# Editing an antibody Fv against an anti-sigma-factor antagonist

A helical aspartate, met by both a lysine and an arginine of the starting antibody, marked the site on the target, an anti-sigma-factor antagonist from Rhodospirillales.

Target: MECTSQAIGGDLIFTLSGRMTFKDHKQFRNVLQDVSKNVYQRAIFDLNRLEFIDSFGVGMLLIVKDAAETRSKSVVLRKPQGQVEHMVQIAKLAKLFTVE

Starting Fv: VH: QVQLVQSGAEVKKPGASVKLSCKASGYTFTGFNMHWVRQAPGQSLEWLGWINIGNGYTQYSQKFQDRVTITRDTSARTSYMELSSLRSGDTAVYFCARVGPGRSFTTLGYWGKGTLVTVSS VL: DIQMTQSPDSLAVSLGERATINCKSSQSDPNDEFANKLVAWYQQKPGQPPKVLIYWATRRISGVPDRFSASGSGTDFTLTISSLQAADVAVYYCHQNLFELSTFGQGTKVEIK

Predicted starting complex, target first:
């Protein structure tokens, strides 16, 4: 998985590509740190180029969501495609995240 | 409703192999990892490994990596655990367990009833 | 090499009294918030598979009575039963999922004194 971040206005945007699995947990420690330390209103996970996510990847998003909400910030999932969109559906993430 | 139905009890001799099955129902099988855990009579839980059902990737306990193989058949919604070179110390109940939903994904939230494997000479 | 060490190995507590179980991980994680997300507690009664009680080190699974609480961070974790009931007689396990491997504590048997 590749992950880049960018702050635009009140949005902290994480752009994800490739495959998000348990192998990426070290990168997600850094994402969690960014969510915990920065000033923003919304954390955005741009999933448009993400090709695959498993249950660990979903769980990492939920861990980051908890960190953001503990700090009164919101989390948005943006443009899940293909297999990732299916995973969003079966994990019922629309009940937990705003999905755009 | 999530259910994990495990194969029946097995009796084996030392040196043999055993292959256990765990059939899943009530959820999208390929969307969640499956773990295998054993428990010798009166003893602690011991983790054997897990499999990503979607792509077949496995991670094994270092203690067992030379003897354990975890697989799945997605069309049958079944995971398998095979343990080779059995010895009396392998007598245990073998559980399959699926990760929990949502925030509890790092837990083993759904368990089969277990399969007793007895290894005796 | 990762270990989860529980203490005590067994515990006898009078009905209505507090039971306290400790668990220590041999691995420290510099990000305590992330490390806590990997820790769970389980209850196992004889002849049954384990049942998860606590996720993310401190949060109760839905339906678990509020007499069960958990605390800790980093390497040291605690499960507390504030007022022991007969139904709480079981073996309790802490568990840490470190992705490359998953480790259970050795278990703590809780009995009525």
């Amino acid at each position: 998985m590749e992950c880049t971040s960018q702050a635009i206005g009140g949005d902290l945007i994480f752009t994800l590509s490739g495959r998000m699995t348990f192998k990426d947990h070290k990168q997600f420690r850094n994402v969690l740190q960014d969510v915990s330390k920065n000033v923003y209103q919304r954390a955005i996970f741009d999933l448009n180029r993400l090709e695959f996510i498993d249950s660990f990847g979903v769980g990492m998003l939920l861990i980051v969501k908890d960190a953001a909400e503990t700090r009164s910030k919101s989390v948005v999932l943006r443009k899940p495609q293909g297999q990732v969109e299916h995973m969003v559906q079966i994990a019922k993430l629309a009940k937990l995240f705003t999905v755009e | 409703q999530v259910q994990l139905v495990q194969s029946g009890a097995e009796v084996k001799k030392p040196g043999a192999s055993v292959k256990l099955s765990c059939k899943a129902s009530g959820y999208t099988f390929t969307g969640f990892n499956m773990h295998w855990v054993r428990q010798a009579p009166g003893q602690s839980l011991e983790w054997l490994g897990w499999i990503n059902i979607g792509n077949g990737y496995t991670q094994y306990s270092q203690k067992f990596q030379d003897r354990v193989t975890i697989t799945r058949d997605t069309s049958a919604r079944t995971s398998y655990m095979e343990l080779s070179s059995l010895r009396s110390g392998d007598t245990a109940v073998y559980f399959c367990a699926r990760v929990g939903p949502g925030r509890s994904f790092t837990t083993l939230g759904y368990w089969g009833k277990g399969t007793l494997v007895t290894v005796s000479s | 090499d990762i270990q989860m060490t529980q203490s005590p190995d067994s515990l006898a507590v009078s009905l209505g009294e507090r039971a306290t179980i400790n668990c220590k991980s041999s691995q420290s994680d510099p990000n305590d918030e992330f490390a806590n997300k990997l820790v769970a507690w389980y209850q196992q009664k004889p002849g049954q598979p384990p049942k998860v009680l606590i996720y993310w080190a401190t949060r109760r699974i839905s339906g678990v009575p509020d007499r069960f609480s958990a605390s800790g961070s980093g390497t040291d974790f605690t499960l507390t039963i504030s007022s022991l009931q007969a139904a709480d007689v079981a073996v309790y396990y802490c568990h840490q999922n470190l992705f490359e491997l998953s480790t259970f504590g050795q278990g703590t048997k809780v009995e009525i004194k």

HC and LC denote the antibody's heavy and light chains, each numbered sequentially; unprefixed residues outside edit names belong to the target. All structures and binding changes were computed, and none was confirmed by measurement. Each trial was compared with the incumbent, the best design up to that point.

## HC Phe32His

HC Phe32, in CDR-H1, only grazed Ser55. With histidine there, predicted affinity was much lower. No reliable pose emerged; the phenylalanine may have supported its own loop.

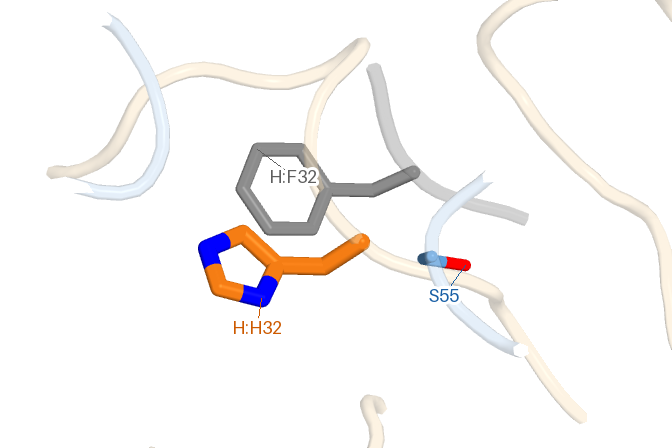
HC Phe32His near Ser55, with the old side chain gray, the new one orange and the target blue. Throughout, dashed lines are the polar contacts of just the one model drawn; the description keeps to bonds found in a majority of the models.

## LC Asp29Trp

LC Asp29, in CDR-L1, formed a salt bridge with Arg29. Modeling suggested that tryptophan greatly loosened binding. The pose was uncertain, but lost charge pairing and added bulk were plausible causes.

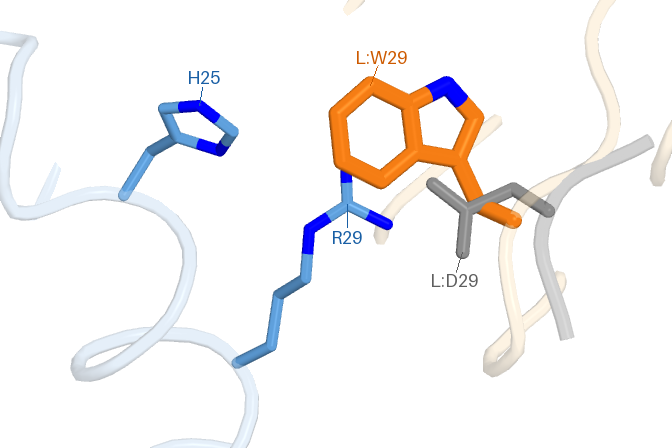
LC Asp29Trp near His25 and Arg29, overlaid on the earlier pose.

## LC Glu33Ala

LC Glu33, in CDR-L1, lay against Leu32, hydrogen-bonded to Ser36 and paired with Arg71, though close to the like-charged Asp66. The alanine variant was predicted to bind more loosely. Alanine only brushed Leu32, apparently replacing neither the polar bonds nor the packing.

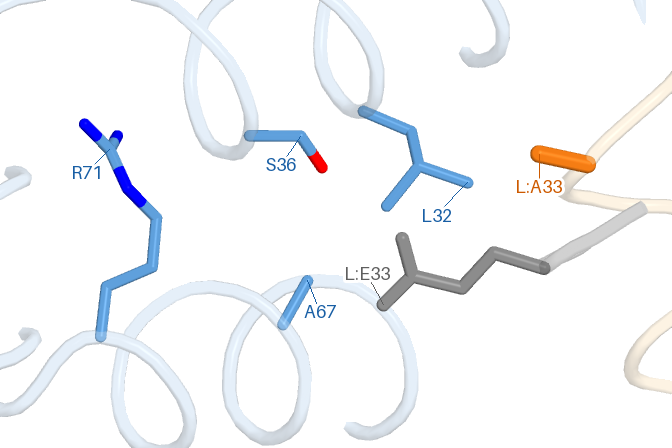
LC Glu33Ala with Leu32, Ser36 and Arg71.

## LC Lys37Phe

LC Lys37, in CDR-L1, rested on Ile63 and formed a salt bridge with Asp66. Phenylalanine seemed unfavorable to predicted binding. The ring kept the Ile63 contact but offered Asp66 no polar partner, a likely cost, and LC Glu33 lost Arg71.

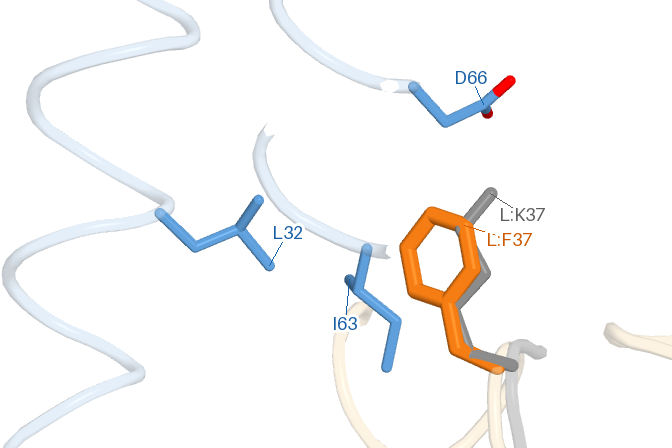
LC Lys37Phe with Leu32, Ile63 and Asp66.

## HC Thr28Ser/Arg103Tyr and LC Lys37Phe/Arg59Glu

HC Thr28 touched Ile90, HC Arg103 sat near the like-charged Lys65, and LC Lys37 and LC Arg59 both paired with Asp66. The modeled interface was far less stable, with no dependable pose. Removing both positive partners of Asp66 while adding a negative charge may have contributed, though no edit could be singled out.

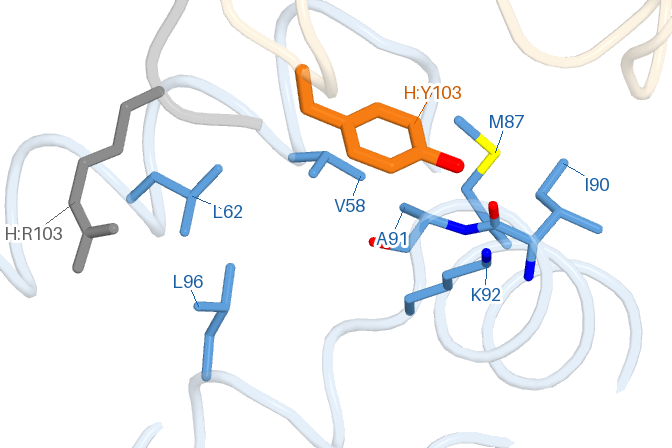
HC Arg103Tyr near Val58, Leu62 and Ile90, overlaid on the earlier pose.

## LC Glu33Leu

This edit again replaced the glutamate that engaged Leu32, Ser36 and Arg71. The computed interaction was roughly preserved. Leucine lost the polar bonds but, unlike alanine, still packed against Leu32, which may have compensated.

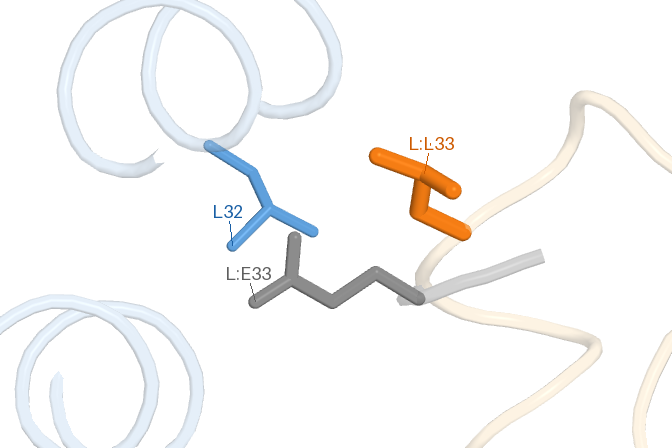
LC Glu33Leu beside Leu32, with the old binder overlaid on the new pose.

## HC Gly31Gln/Asn33Arg/Phe105Tyr and LC Glu33Asp

HC Gly31 and HC Asn33 skimmed Ser55, HC Phe105 in CDR-H3 covered Phe56, Gly59 and Ile63, and LC Glu33 reached Arg71. With these edits, expected affinity was lower. No trustworthy pose was available to show why.

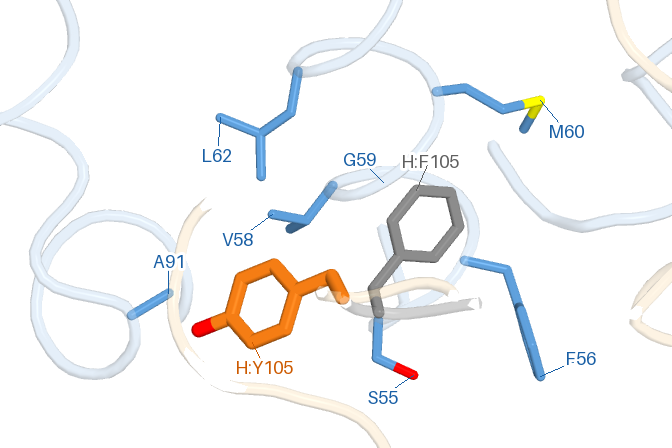
HC Phe105Tyr with Phe56, Val58, Gly59 and Leu62.

## LC Phe99Tyr

LC Phe99, in CDR-L3, nestled against His25, Phe56 and Met60. The model suggested that tyrosine loosened binding. It hydrogen-bonded to Arg29 but left Phe56 and Met60, while LC Glu33 lost its polar bonds. In this setting, the hydroxyl may have drawn the ring off its hydrophobic patch.

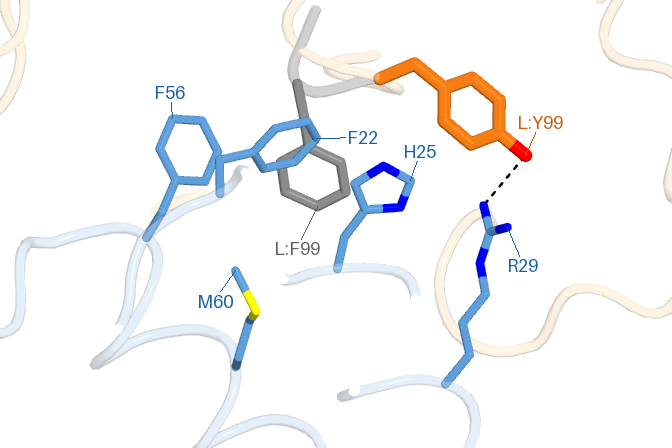
LC Phe99Tyr with His25, Arg29, Phe56 and Met60.

## LC Lys37Tyr

Tyrosine replaced the lysine that touched Ile63 and paired with Asp66. The variant was predicted to bind much more tightly and became the incumbent. Its ring packed against Leu32, Ile63 and Asp66, and it hydrogen-bonded to Asp66. Since phenylalanine had fared poorly, the hydroxyl probably mattered, giving the carboxylate a partner alongside the aromatic packing.

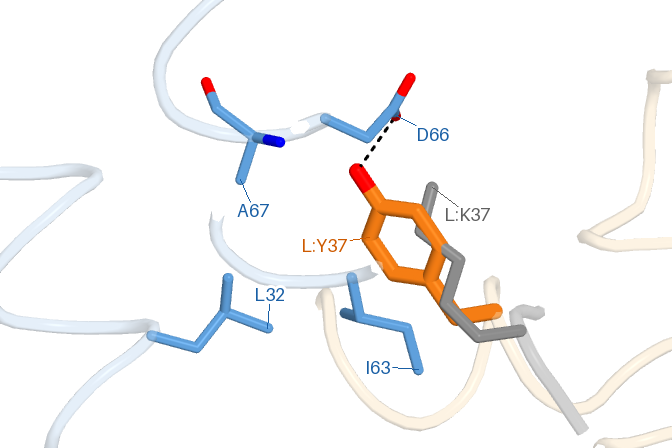
LC Lys37Tyr with Leu32, Ile63, Asp66 and Ala67.

## LC Tyr37Glu

LC Tyr37 spanned Leu32, Ile63 and Asp66. Glutamate appeared strongly unfavorable to predicted binding. The pose was unresolved, but losing the ring and facing Asp66 with a like charge were likely penalties.

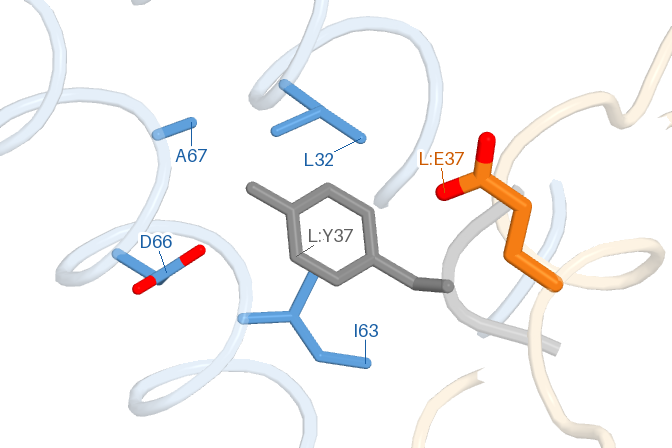
LC Tyr37Glu with Leu32, Ile63 and Asp66.

## HC Tyr57Glu

HC Tyr57, in CDR-H2, leaned on Phe22 and Lys23 in a target loop. With glutamate, the modeled interface was more stable, and the edit was carried forward. It touched both residues only lightly, so contacts did not explain the gain; attraction to Lys23 was one possibility.

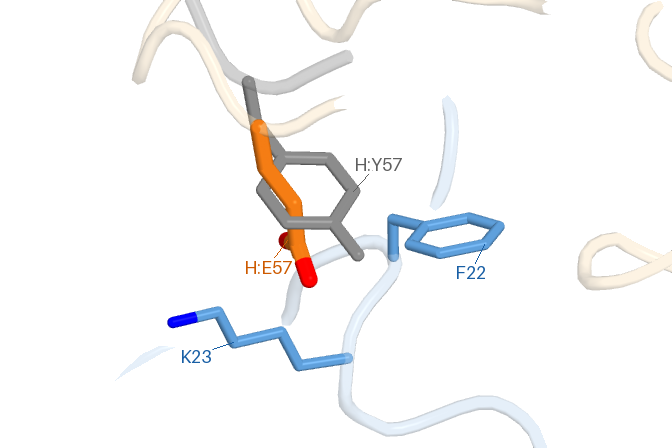
HC Tyr57Glu with Phe22 and Lys23.

## HC Gly31Leu/Arg103Ala and LC Glu33Phe/Phe99Leu

The HC Gly31 backbone bonded to Ser55, HC Arg103 touched Leu62, LC Glu33 engaged Ser36 and Arg71, and LC Phe99 met Phe22, His25 and Phe56. The computed interaction was weakened. HC Leu31 added Met87 and LC Phe33 met Leu32, Gln33 and Lys37, but this apparently did not offset the lost polar bonds and reduced packing on Leu62 and Phe22.

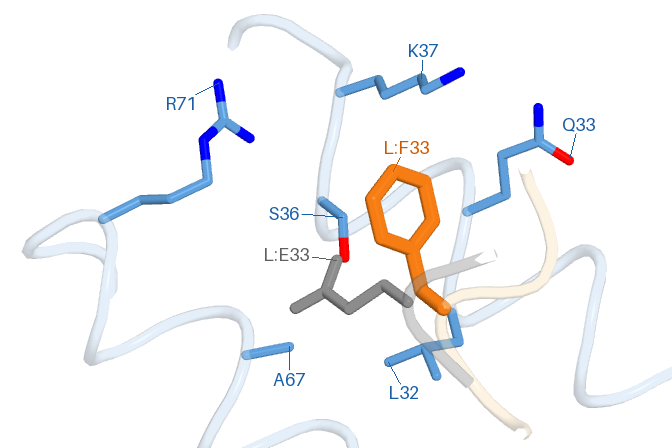
LC Glu33Phe with Leu32, Gln33, Ser36, Lys37 and Arg71.

## HC Phe105Tyr and LC Phe34Met/Tyr37Lys/Phe99Leu

These four aromatics covered a hydrophobic stretch including Leu32, Phe56, Met60 and Ile63. After the edits, predicted affinity was much lower. HC Tyr105 shifted toward Val58 and Leu62, LC Met34 left Leu32, LC Leu99 left Phe22, and LC Lys37 held only a salt bridge to Asp66. Undoing the earlier tyrosine gain probably accounted for part of the drop.

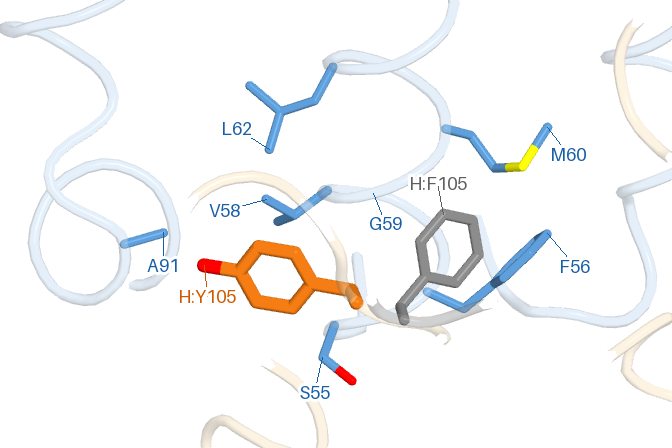
HC Phe105Tyr with Ser55, Phe56, Val58, Gly59 and Leu62.

## HC Glu57Tyr and LC Glu33Trp/Phe34Tyr/Ala35Val

HC Glu57 grazed Phe22 and Lys23, LC Glu33 bonded to Ser36 and Arg71, LC Phe34 contacted Arg29, Leu32 and Met60, and LC Ala35 brushed Arg29. Modeling indicated far looser binding. LC Trp33 packed only on Leu32, LC Tyr34 traded Met60 for Ile63, and LC Val35 added nothing. Crowding in CDR-L1 may have compounded the reversal of the HC Glu57 gain.

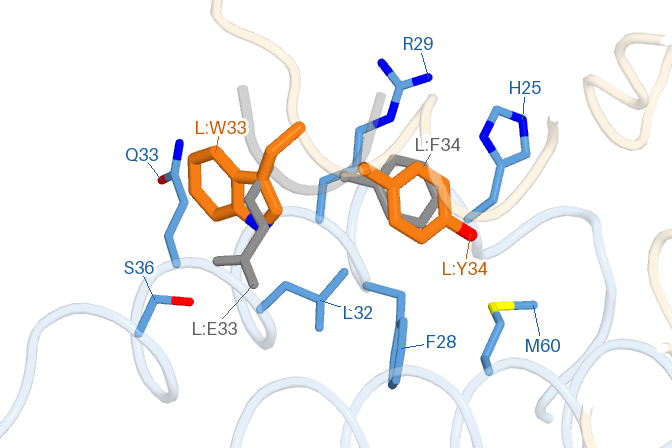
LC Glu33Trp/Phe34Tyr with Arg29, Leu32, Ser36 and Met60.

## HC Gly31His/Gly102Pro/Thr106Lys and LC Ala35Leu

Of these residues, only HC Gly31 made a firm contact, its backbone bond to Ser55. The variant was expected to bind more loosely. That bond disappeared and no new side chain gained a steady contact; replacing glycines may also have strained the loops.

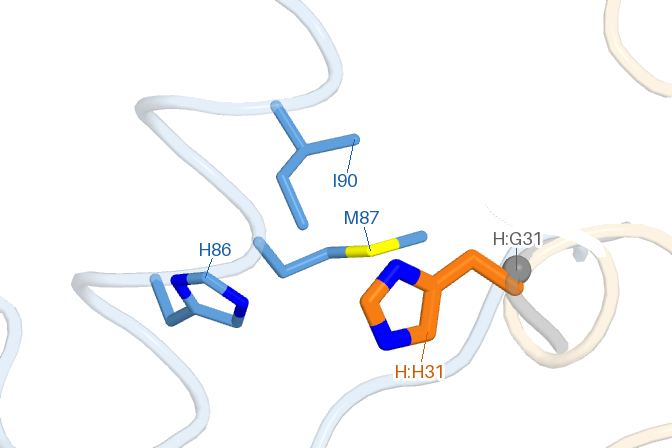
HC Gly31His near His86, Met87 and Ile90, with the old binder overlaid on the new pose.

## HC Asn33Ala/Asn52Glu/Gly54Val/Phe105Leu

HC Asn33 and HC Gly54 had no steady contacts, HC Asn52 grazed Phe22, and HC Phe105 covered Phe56, Gly59, Met60 and Ile63. The set seemed favorable to predicted binding and was carried forward. HC Glu52 hydrogen-bonded to the side chain and backbone of Ser55, despite nearby Asp54, and the HC Ala33 backbone also bonded to Ser55. HC Val54 packed against Phe52 and Asp54, and HC Leu105 against Val58 and Gly59. A better fit around Ser55 was a plausible reason, but no edit was isolated.

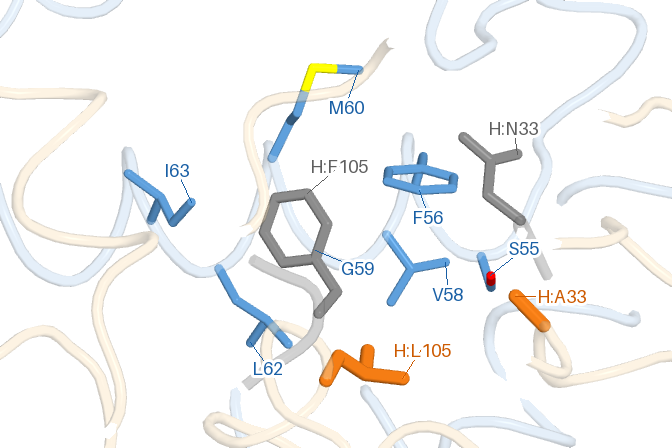
HC Asn33Ala/Phe105Leu with Ser55, Phe56, Val58 and Gly59.

## HC Thr28Ile/Gly102Asp and LC Asp32Gly/Phe99Tyr

HC Thr28 touched Ile90, HC Gly102 skimmed Leu62, LC Asp32 paired with Arg29, and LC Phe99 met His25 and Met60. The modeled interface was about as stable as before, and the incumbent stayed. HC Ile28 kept Ile90, HC Asp102 made only glancing contact, and LC Tyr99 met Phe22, His25 and Phe56. New packing may have balanced the lost salt bridge.

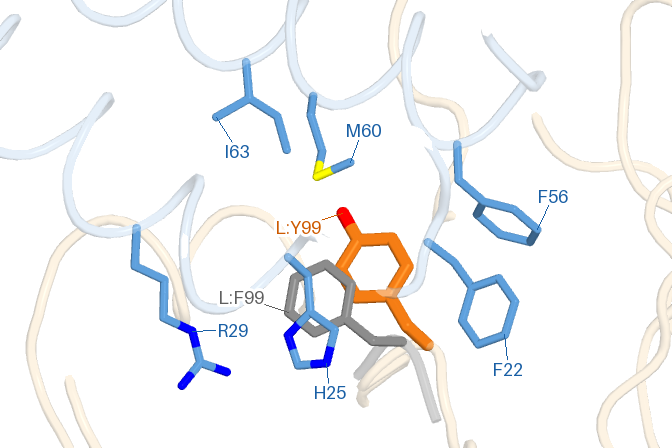
LC Phe99Tyr with Phe22, His25, Phe56 and Met60.

## The final design and what the target wants

The best design combined LC Lys37Tyr with HC Asn33Ala/Asn52Glu/Gly54Val/Tyr57Glu/Phe105Leu. Its pose was confident, and its predicted binding was far stronger than at the start.

Final Fv: VH: QVQLVQSGAEVKKPGASVKLSCKASGYTFTGFAMHWVRQAPGQSLEWLGWIEIVNGETQYSQKFQDRVTITRDTSARTSYMELSSLRSGDTAVYFCARVGPGRSLTTLGYWGKGTLVTVSS VL: DIQMTQSPDSLAVSLGERATINCKSSQSDPNDEFANYLVAWYQQKPGQPPKVLIYWATRRISGVPDRFSASGSGTDFTLTISSLQAADVAVYYCHQNLFELSTFGQGTKVEIK

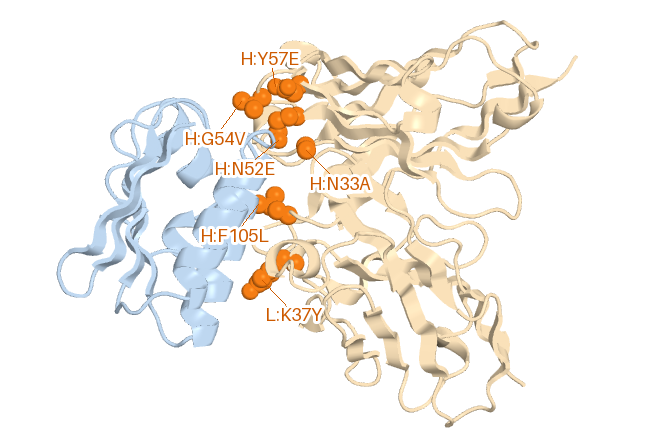
The final complex, with the target pale blue, the binder pale orange and the changed side chains as orange spheres.

The predictions most clearly favored tyrosine at LC position 37, packing on Ile63 while hydrogen-bonding to Asp66, which LC Arg59 also engaged. The unedited LC Phe34, LC Trp56 and LC Phe99 covered the hydrophobic surface of Leu32, Met60, Leu62 and Ile63. LC position 33 suited glutamate or leucine, both long enough to reach Leu32, and acidic CDR-L1 residues complemented Arg29.

On the heavy chain, the predictions favored phenylalanine at position 32 and glutamate at 57, which finally rested on Ile90 and paired with Lys23, respectively. As a group, they also favored hydrogen-bond partners for Ser55 at positions 33 and 52 and aliphatic side chains at 54 and 105.

They disfavored acidic or purely hydrophobic replacements facing Asp66, tryptophan at LC position 29, alanine at LC position 33, histidine at HC position 32 and, when introduced alone, tyrosine at LC position 99.